Nanobody design against an archaeal AsnC/Lrp ligand-binding domain protein

The binder covers a surface of helix, strand and neighbouring loops on its target, an archaeal transcription regulator AsnC/Lrp ligand binding domain-containing protein. All structures and binding effects here come from computational prediction, and none from a bench experiment.

Target sequence: MRRLELMELSGSVKAVLHLFVESGKLEDVCERLAKLPQTLDVYEVTGEYDIIAIIAVSSVEELRKFTSKVLPSVEGVKSSVTSVILHTHKRNGVETWE

Starting nanobody: QVQLQESGGGLVQAGGSLRLSCAASGSTFNIVWMGWYRQAPGKEREQVAGIFINGRTYYADSVKGRFTISRDNDTVYLQMNSLKPEDTAVYYCAALVNDYSRRGDLHFYWGQGTQVTVSS

Co-folded model of the target and the binder:
Amino acid sequence: MRRLELMELSGSVKAVLHLFVESGKLEDVCERLAKLPQTLDVYEVTGEYDIIAIIAVSSVEELRKFTSKVLPSVEGVKSSVTSVILHTHKRNGVETWE
Amino acid sequence: QVQLQESGGGLVQAGGSLRLSCAASGSTFNIVWMGWYRQAPGKEREQVAGIFINGRTYYADSVKGRFTISRDNDTVYLQMNSLKPEDTAVYYCAALVNDYSRRGDLHFYWGQGTQVTVSS
């Protein structure tokens, strides 16, 4: 894991977005999410959700703004469930110190 | 589902101290973060301090070293020392709740606010 990436995310608030999207909107939503500066990862998935994304913001206030302003601006999202990441035990195959 | 009740606000002279309390009730098992915001007249509401369920804290630069947040079960406290007139505001307790029983949202709940006035 790159030292700069770890330092830039130190003290950040990370979250997992679980998204359901409107029929025919999957590619468009994924492309929109991938262009957001807060997005670290975007995955098309099988199972109960259509998309899983990892986001990082600098504070809980920024998380509040993201969920109230940024995420609703993404056309084609039917609903979302957001899980706050309290601690990261391992990332990209490397154990972490969060 | 979550109700927040603040207490401890009031009038204090510059340099003084106050301790705010916020008790959470209701469906509190999904609270992952609690914290304090403040709003002075004519200004936007700003985050002051917060604490995650795992103990990690945040402080705004303007209050670091003077304010301390702590938690005891479902109650959070904000110890405010060395108060300045610039700290005058309505202080709001907030809670961040994961509600997996409701599809789609991470919810913020707000208290009704408590006035803190710091006179010179």

Numbering is sequential along each chain, without an antibody scheme. At the start, binder W33, F52 and F108 gather around target V60, while framework residues Y37 and Q47 hydrogen-bond to target E61. CDR2 meets the target's loops, and CDR3 reaches the strand carrying target V81, T82 and V84. Each candidate is made from, and compared with, the baseline, meaning the best design so far.

1. V32→M with R56→H ranks far worse. In the baseline, V32 in CDR1 rests against target V84, and R56 in CDR2 hydrogen-bonds to the backbone of target S12. Histidine may be too short for that bond, but the candidate has no reliable placement in which to check.

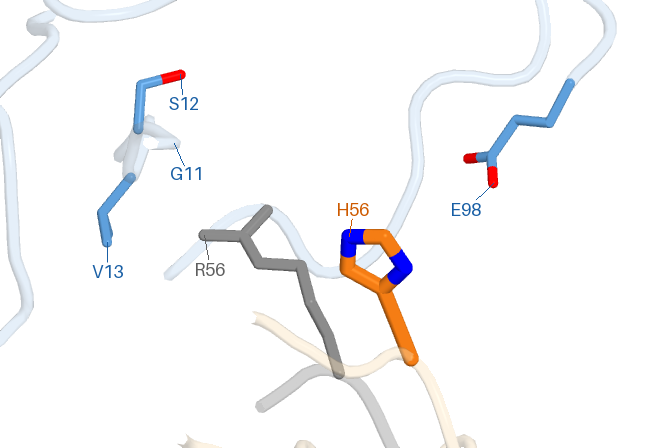
R56→H near target G11, S12 and V13, with the old side chain gray, the new one orange and target residues blue. Here and below, any dashes link polar atoms that lie close in one sampled model; a bond that most other predictions lack is treated as absent in the text.

2. With W33→L, N98→L and L106→Q, predicted affinity decreases sharply. Baseline W33 covers target V60, N98 bonds to the backbone of target T82, and L106 lies against target L63, T82 and V84. The new contacts are uncertain, though leucine cannot form asparagine's side-chain hydrogen bond, and glutamine brings polarity to a mostly nonpolar patch.

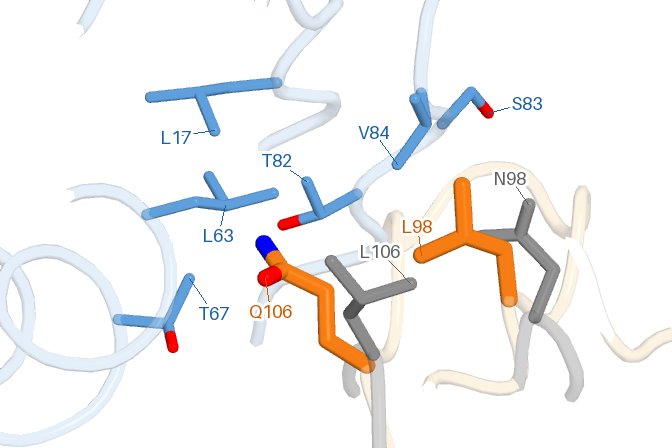
L106→Q and N98→L overlaid on the earlier pose, near target L63, T82 and V84.

3. The combination G55→D, Y100→F and F108→D is inferior by the score. G55 has no lasting contact in the baseline, Y100 touches target V81, and F108 lies across target V60 and R64. A short, charged aspartate probably replaces that ring poorly, although the candidate's binding geometry is unresolved.

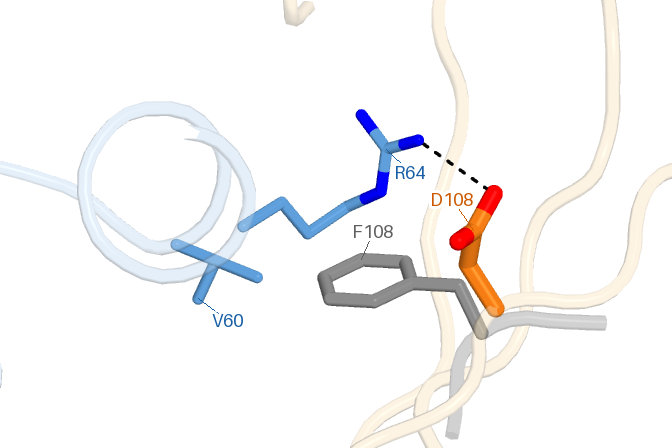
F108→D beside target V60 and R64.

4. A candidate carrying G104→S and F108→Y is predicted to bind more weakly. Glycine grazes target S80 and V81, whereas serine holds no consistent contact. Tyrosine keeps the phenylalanine's partners, target V60 and R64. These small differences do not explain the decline.

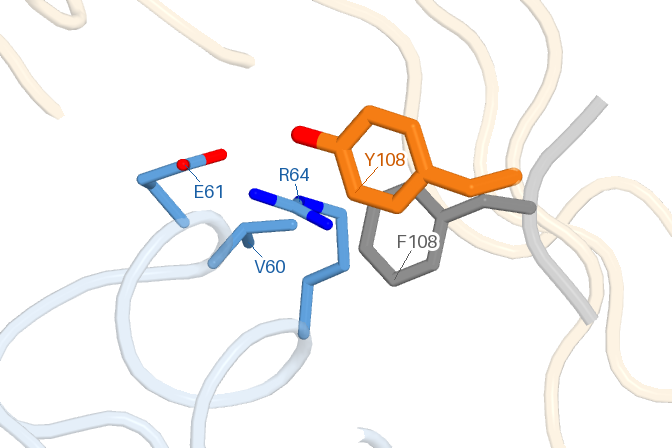
F108→Y with target V60, E61 and R64.

5. F52→R plus R56→T is far inferior by the score. The changes remove an aromatic ring from target V13 and V60, along with the arginine that reaches the backbone of target S12. No dependable complex emerges; placing a charge against two valines is one plausible cost.

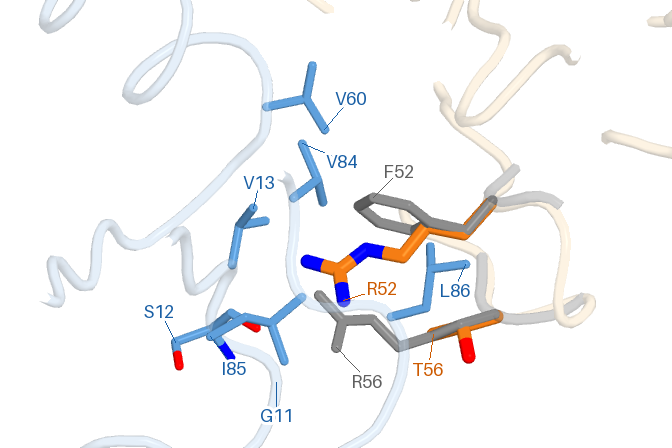
F52→R and R56→T overlaid on the earlier pose, near target S12, V13 and V60.

6. Together, I53→R, N98→E and R103→F rank much worse. Baseline I53 leans on target L86, N98 bonds to the backbone of target T82, and R103 only brushes target F20. Adding charges at the first two contacts may disrupt them, but the candidate cannot be positioned with confidence.

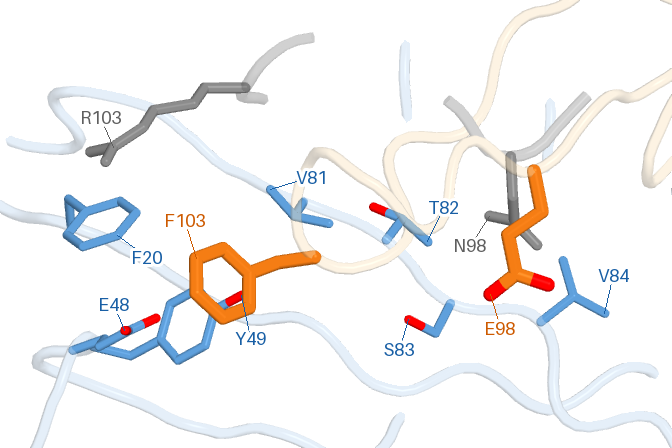
N98→E and R103→F overlaid on the earlier pose, near target F20, V81 and T82.

7. Predicted affinity increases with R103→M, G104→H and D105→H, and all three enter the baseline. The old residues only skim the target. Now M103 and H105 both form backbone-to-backbone hydrogen bonds with target S80, much as adjacent strands do, and H105 rests on target V81. H104 fits against target L71, P72 and V77 and hydrogen-bonds to target S80, its ring offering both a flat face and polar nitrogens. Elsewhere, binder F52 trades target V13 for V84 and L86. Firmer anchoring of CDR3 probably helps, though no single change is isolated.

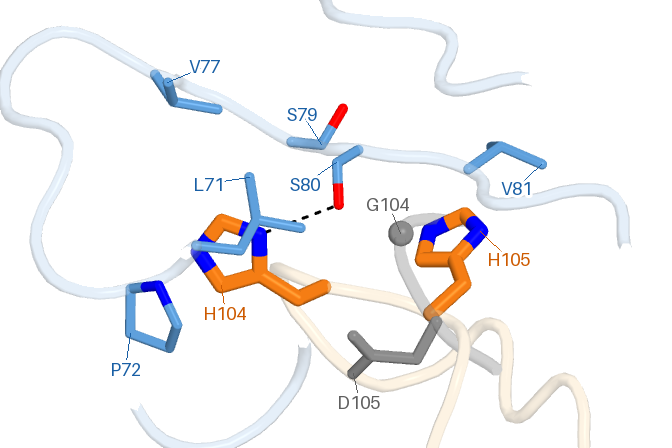
G104→H and D105→H among target L71, P72, V77, S80 and V81.

8. N98→R, H105→Y and L106→Y give a candidate predicted to bind far more weakly. Baseline N98 lightly touches target T82, H105 pairs with target S80, and L106 nestles against target L63, T67 and T82. Three larger side chains could crowd the loop off the strand, but their positions are uncertain.

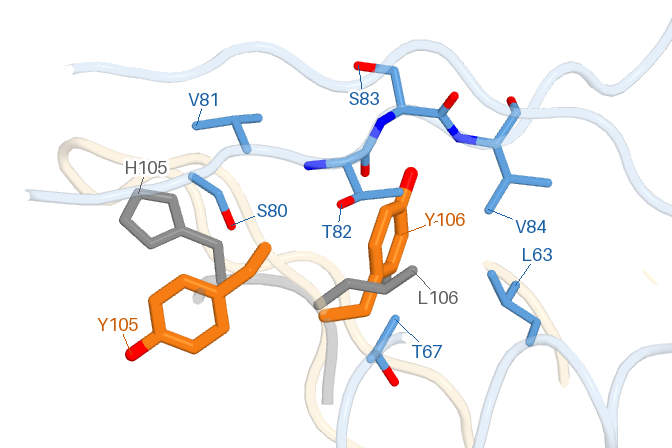
L106→Y and H105→Y overlaid on the earlier pose, near target L63, T67, S80 and V81.

9. The pair F52→L and Y58→F ranks worse. Where F52 spans target V60, V84 and L86, leucine only just reaches V84. Position 58 loses its contact with target G11, and binder R56 loses a hydrogen bond to the backbone of target S10. Leucine seems too small for this nonpolar patch, although the missing tyrosine hydroxyl may also matter.

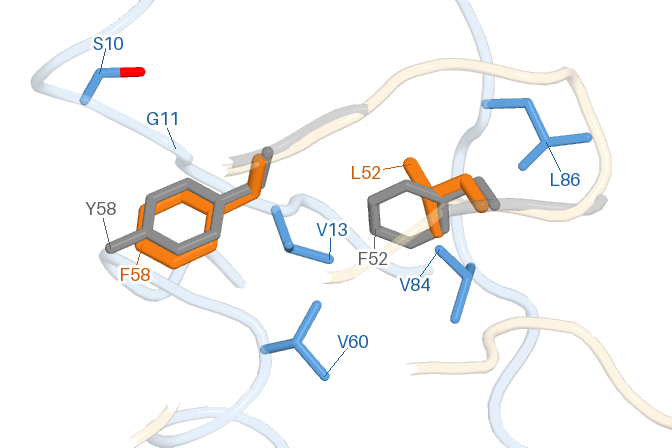
F52→L and Y58→F with target G11, V60, V84 and L86.

10. With Y58→S and L106→P, predicted affinity decreases greatly. The baseline uses Y58 against target G11 and L106 against target L63, T67 and T82. Both replacements have less reach, and proline also restricts the backbone, which may distort CDR3. The model finds no trustworthy arrangement for this candidate.

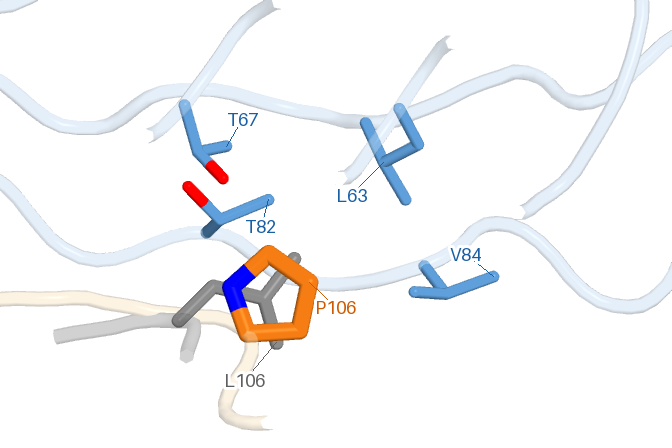
L106→P beside target L63, T67, T82 and V84.

11. L96→M with M103→R is superior by the score and becomes the baseline. L96 makes only glancing contact with target L63 and V84, while the longer, flexible methionine settles on target V60 and L63. The restored R103 keeps the backbone pairing with target S80 and adds packing along target K78 and S79. Either gain could outweigh the loss of binder R56's bond to target S10.

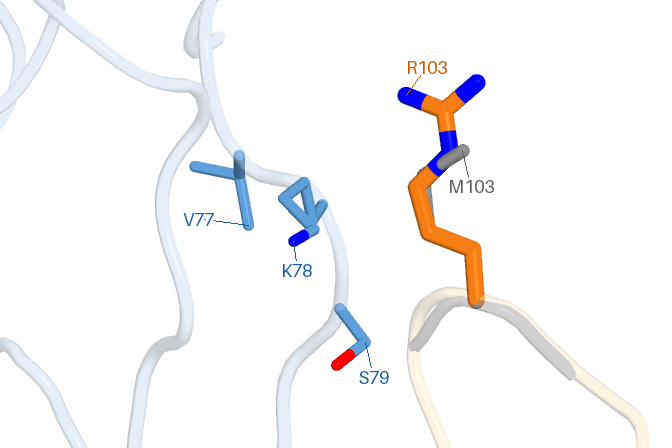
M103→R alongside target V77, K78 and S79.

12. F52→S and N98→I together rank far worse. Serine is too small to cover target V60, V84 and L86 as F52 does, whereas baseline N98 scarcely meets target T82. The lost ring is the likelier cause, but the changes are not separated and the new interface is undetermined.

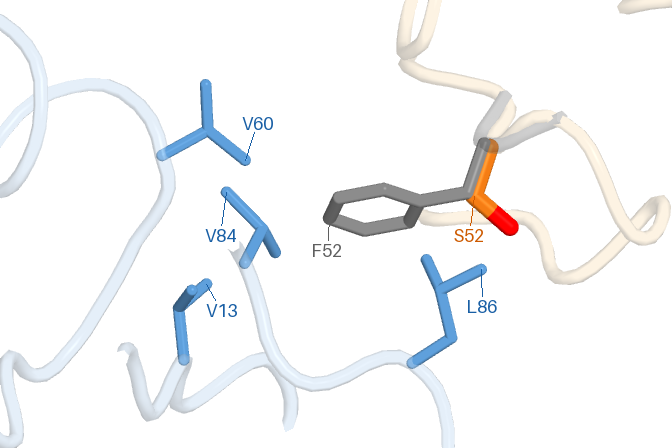
F52→S overlaid on the earlier pose, near target V13, V60, V84 and L86.

13. After R56→F and F108→L, the binder is predicted to bind much more weakly. Baseline R56 skims target S12, I85 and L86, and F108 covers target V60 and R64. With no credible geometry for the candidate, these contacts leave the size of the drop unexplained.

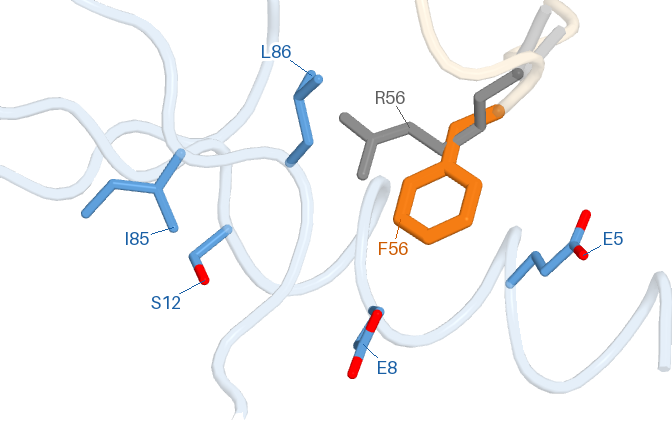
R56→F near target S12, I85 and L86.

14. F52→D combined with M96→F is greatly inferior by the score. Both original residues touch target V60, with F52 extending to target V84 and L86, and M96 to target L63. Aspartate would bury a charge, and a rigid ring may not fit where methionine does, though the modelled complex is too uncertain to confirm either.

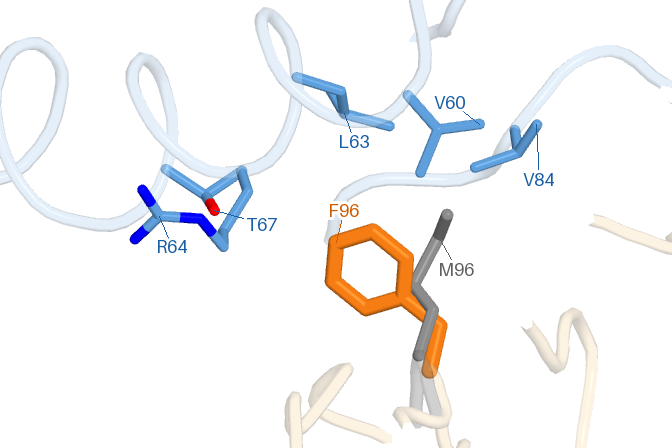
M96→F overlaid on the earlier pose, near target V60, L63 and R64.

15. The set F52→D, R103→K and F108→M ranks much worse. In the baseline, R103 follows target K78, S79 and S80, and F108 meets target V60 and R64. Their replacements keep positive charge and nonpolar character respectively, so suspicion falls on the aspartate in F52's hydrophobic site. The new contacts cannot be assigned.

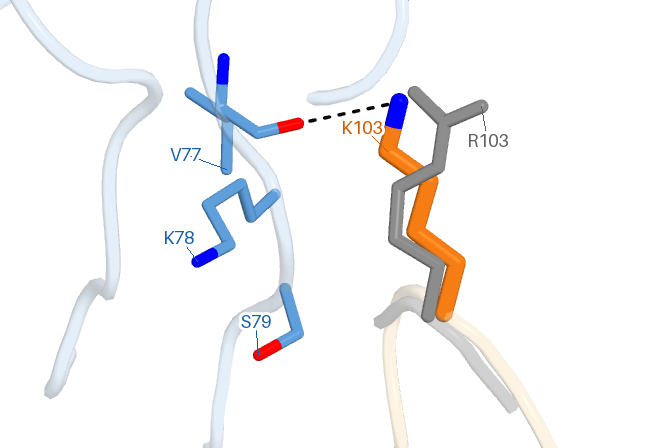
R103→K alongside target V77, K78 and S79.

16. On changing W33→F and R103→Y, predicted affinity decreases steeply. Phenylalanine offers target V60 a smaller ring than tryptophan, and tyrosine lacks the flexible chain that arginine lays along target K78 and S79. Either could contribute, and the binder's position is left in doubt.

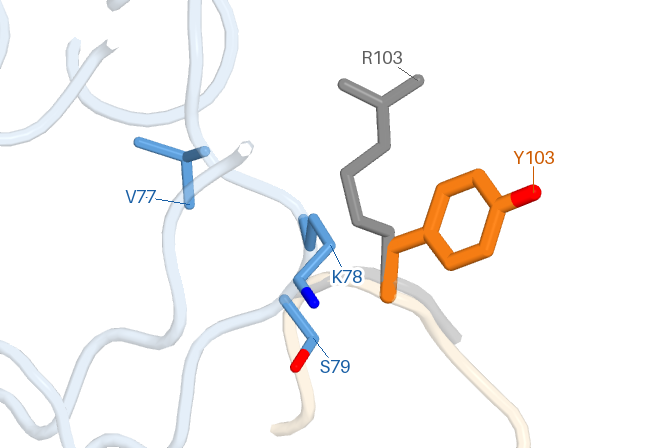
R103→Y with target V77, K78 and S79.

17. N54→G plus N98→R is far inferior by the score. Glycine gives up the contact with target L86, and position 98 shifts from grazing target T82 to grazing L86. Binder V32, F52 and Y58 gain contacts, but M96 leaves target V60 and L63, and R103 loses its backbone pairing with target S80. The interface appears to rearrange at the expense of CDR3.

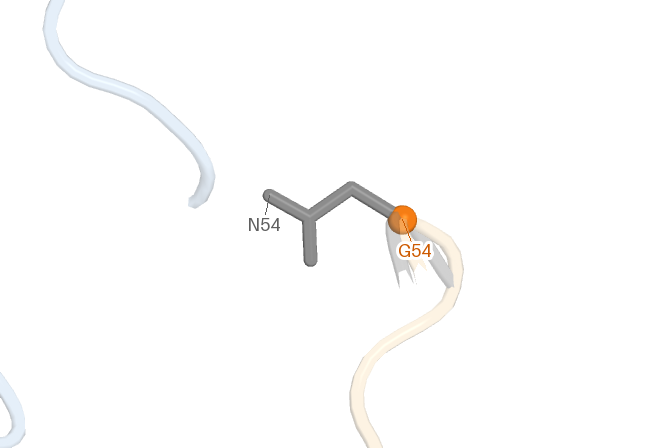
N54→G with the old binder overlaid on the new pose and no target residue close enough to draw.

18. With H105→D and F108→M, the candidate is predicted to bind far more tightly and becomes the baseline. The restored D105 retains the pairing with target S80 and the contact with V81, and adds a hydrogen bond to the backbone of target T82. M108 keeps target R64 but releases V60. Nearby, binder M96 gains target R64, N98 bonds to the backbone of target T82, and the L106 backbone bonds to target T67, while H104 loses target V77. The richer hydrogen bonding suggests a better-seated CDR3, with credit undivided between the two changes.

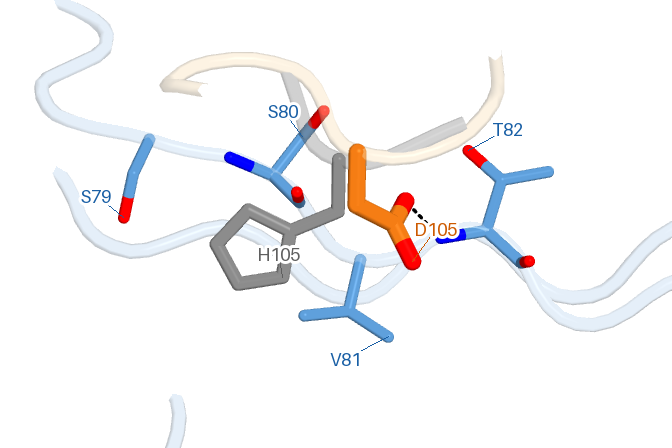
H105→D beside target S79, S80, V81 and T82.

19. W33→Y with H104→G ranks far worse. Glycine removes the ring that lies against target L71 and P72, at a position that also bonds to target S80, and tyrosine shrinks the aromatic surface facing target V60. Both losses may matter, but no convincing bound structure is predicted.

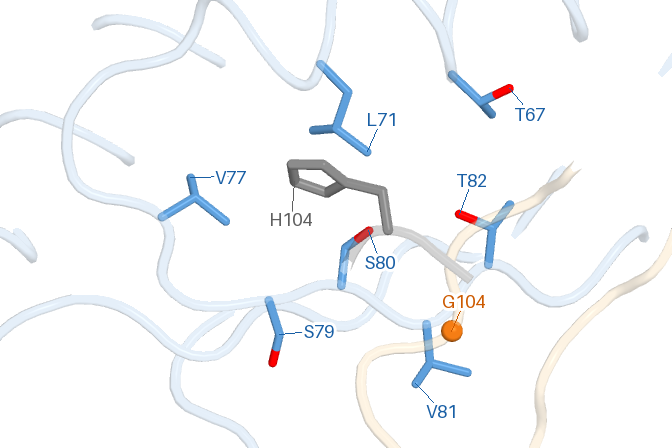
H104→G overlaid on the earlier pose, near target L71, V77 and S80.

Candidate 18 is the best design overall and ranks far better than the start, with a confidently predicted interface. Because positions 103 and 105 return to their original residues, its net changes are L96→M, G104→H and F108→M, all in CDR3.

Final sequence: QVQLQESGGGLVQAGGSLRLSCAASGSTFNIVWMGWYRQAPGKEREQVAGIFINGRTYYADSVKGRFTISRDNDTVYLQMNSLKPEDTAVYYCAAMVNDYSRRHDLHMYWGQGTQVTVSS

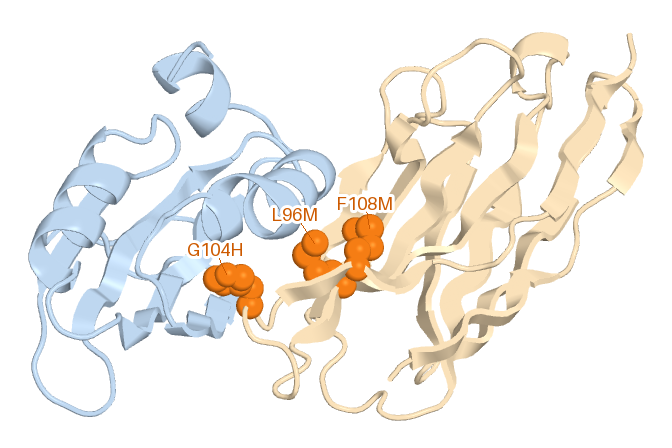
The final complex, with the target pale blue, the binder pale orange and side chains that differ from the start as orange spheres.

The predictions favor a binder that covers the target's nonpolar patch and hydrogen-bonds along its strand. On the patch, they favor aromatic W33 over target V60, aromatic F52 across target V13, V60, V84 and L86, and aliphatic L106 against target L63 and T67. Flexible methionines at binder positions 96 and 108 suit the helix around target R64, while polar Y37 and Q47 hold target E61. Along the strand, the preferred design pairs the backbones of R103 and D105 with target S80, sets the H104 ring against target L71 and P72, and uses short, polar N98 and D105 to reach the backbone of target T82.

The predictions disfavor small or charged residues at binder position 52, smaller side chains at 33, replacement of R56, N98 or L106, and removal of the ring at 104. Each of these appears only alongside other changes, so its individual cost remains an inference.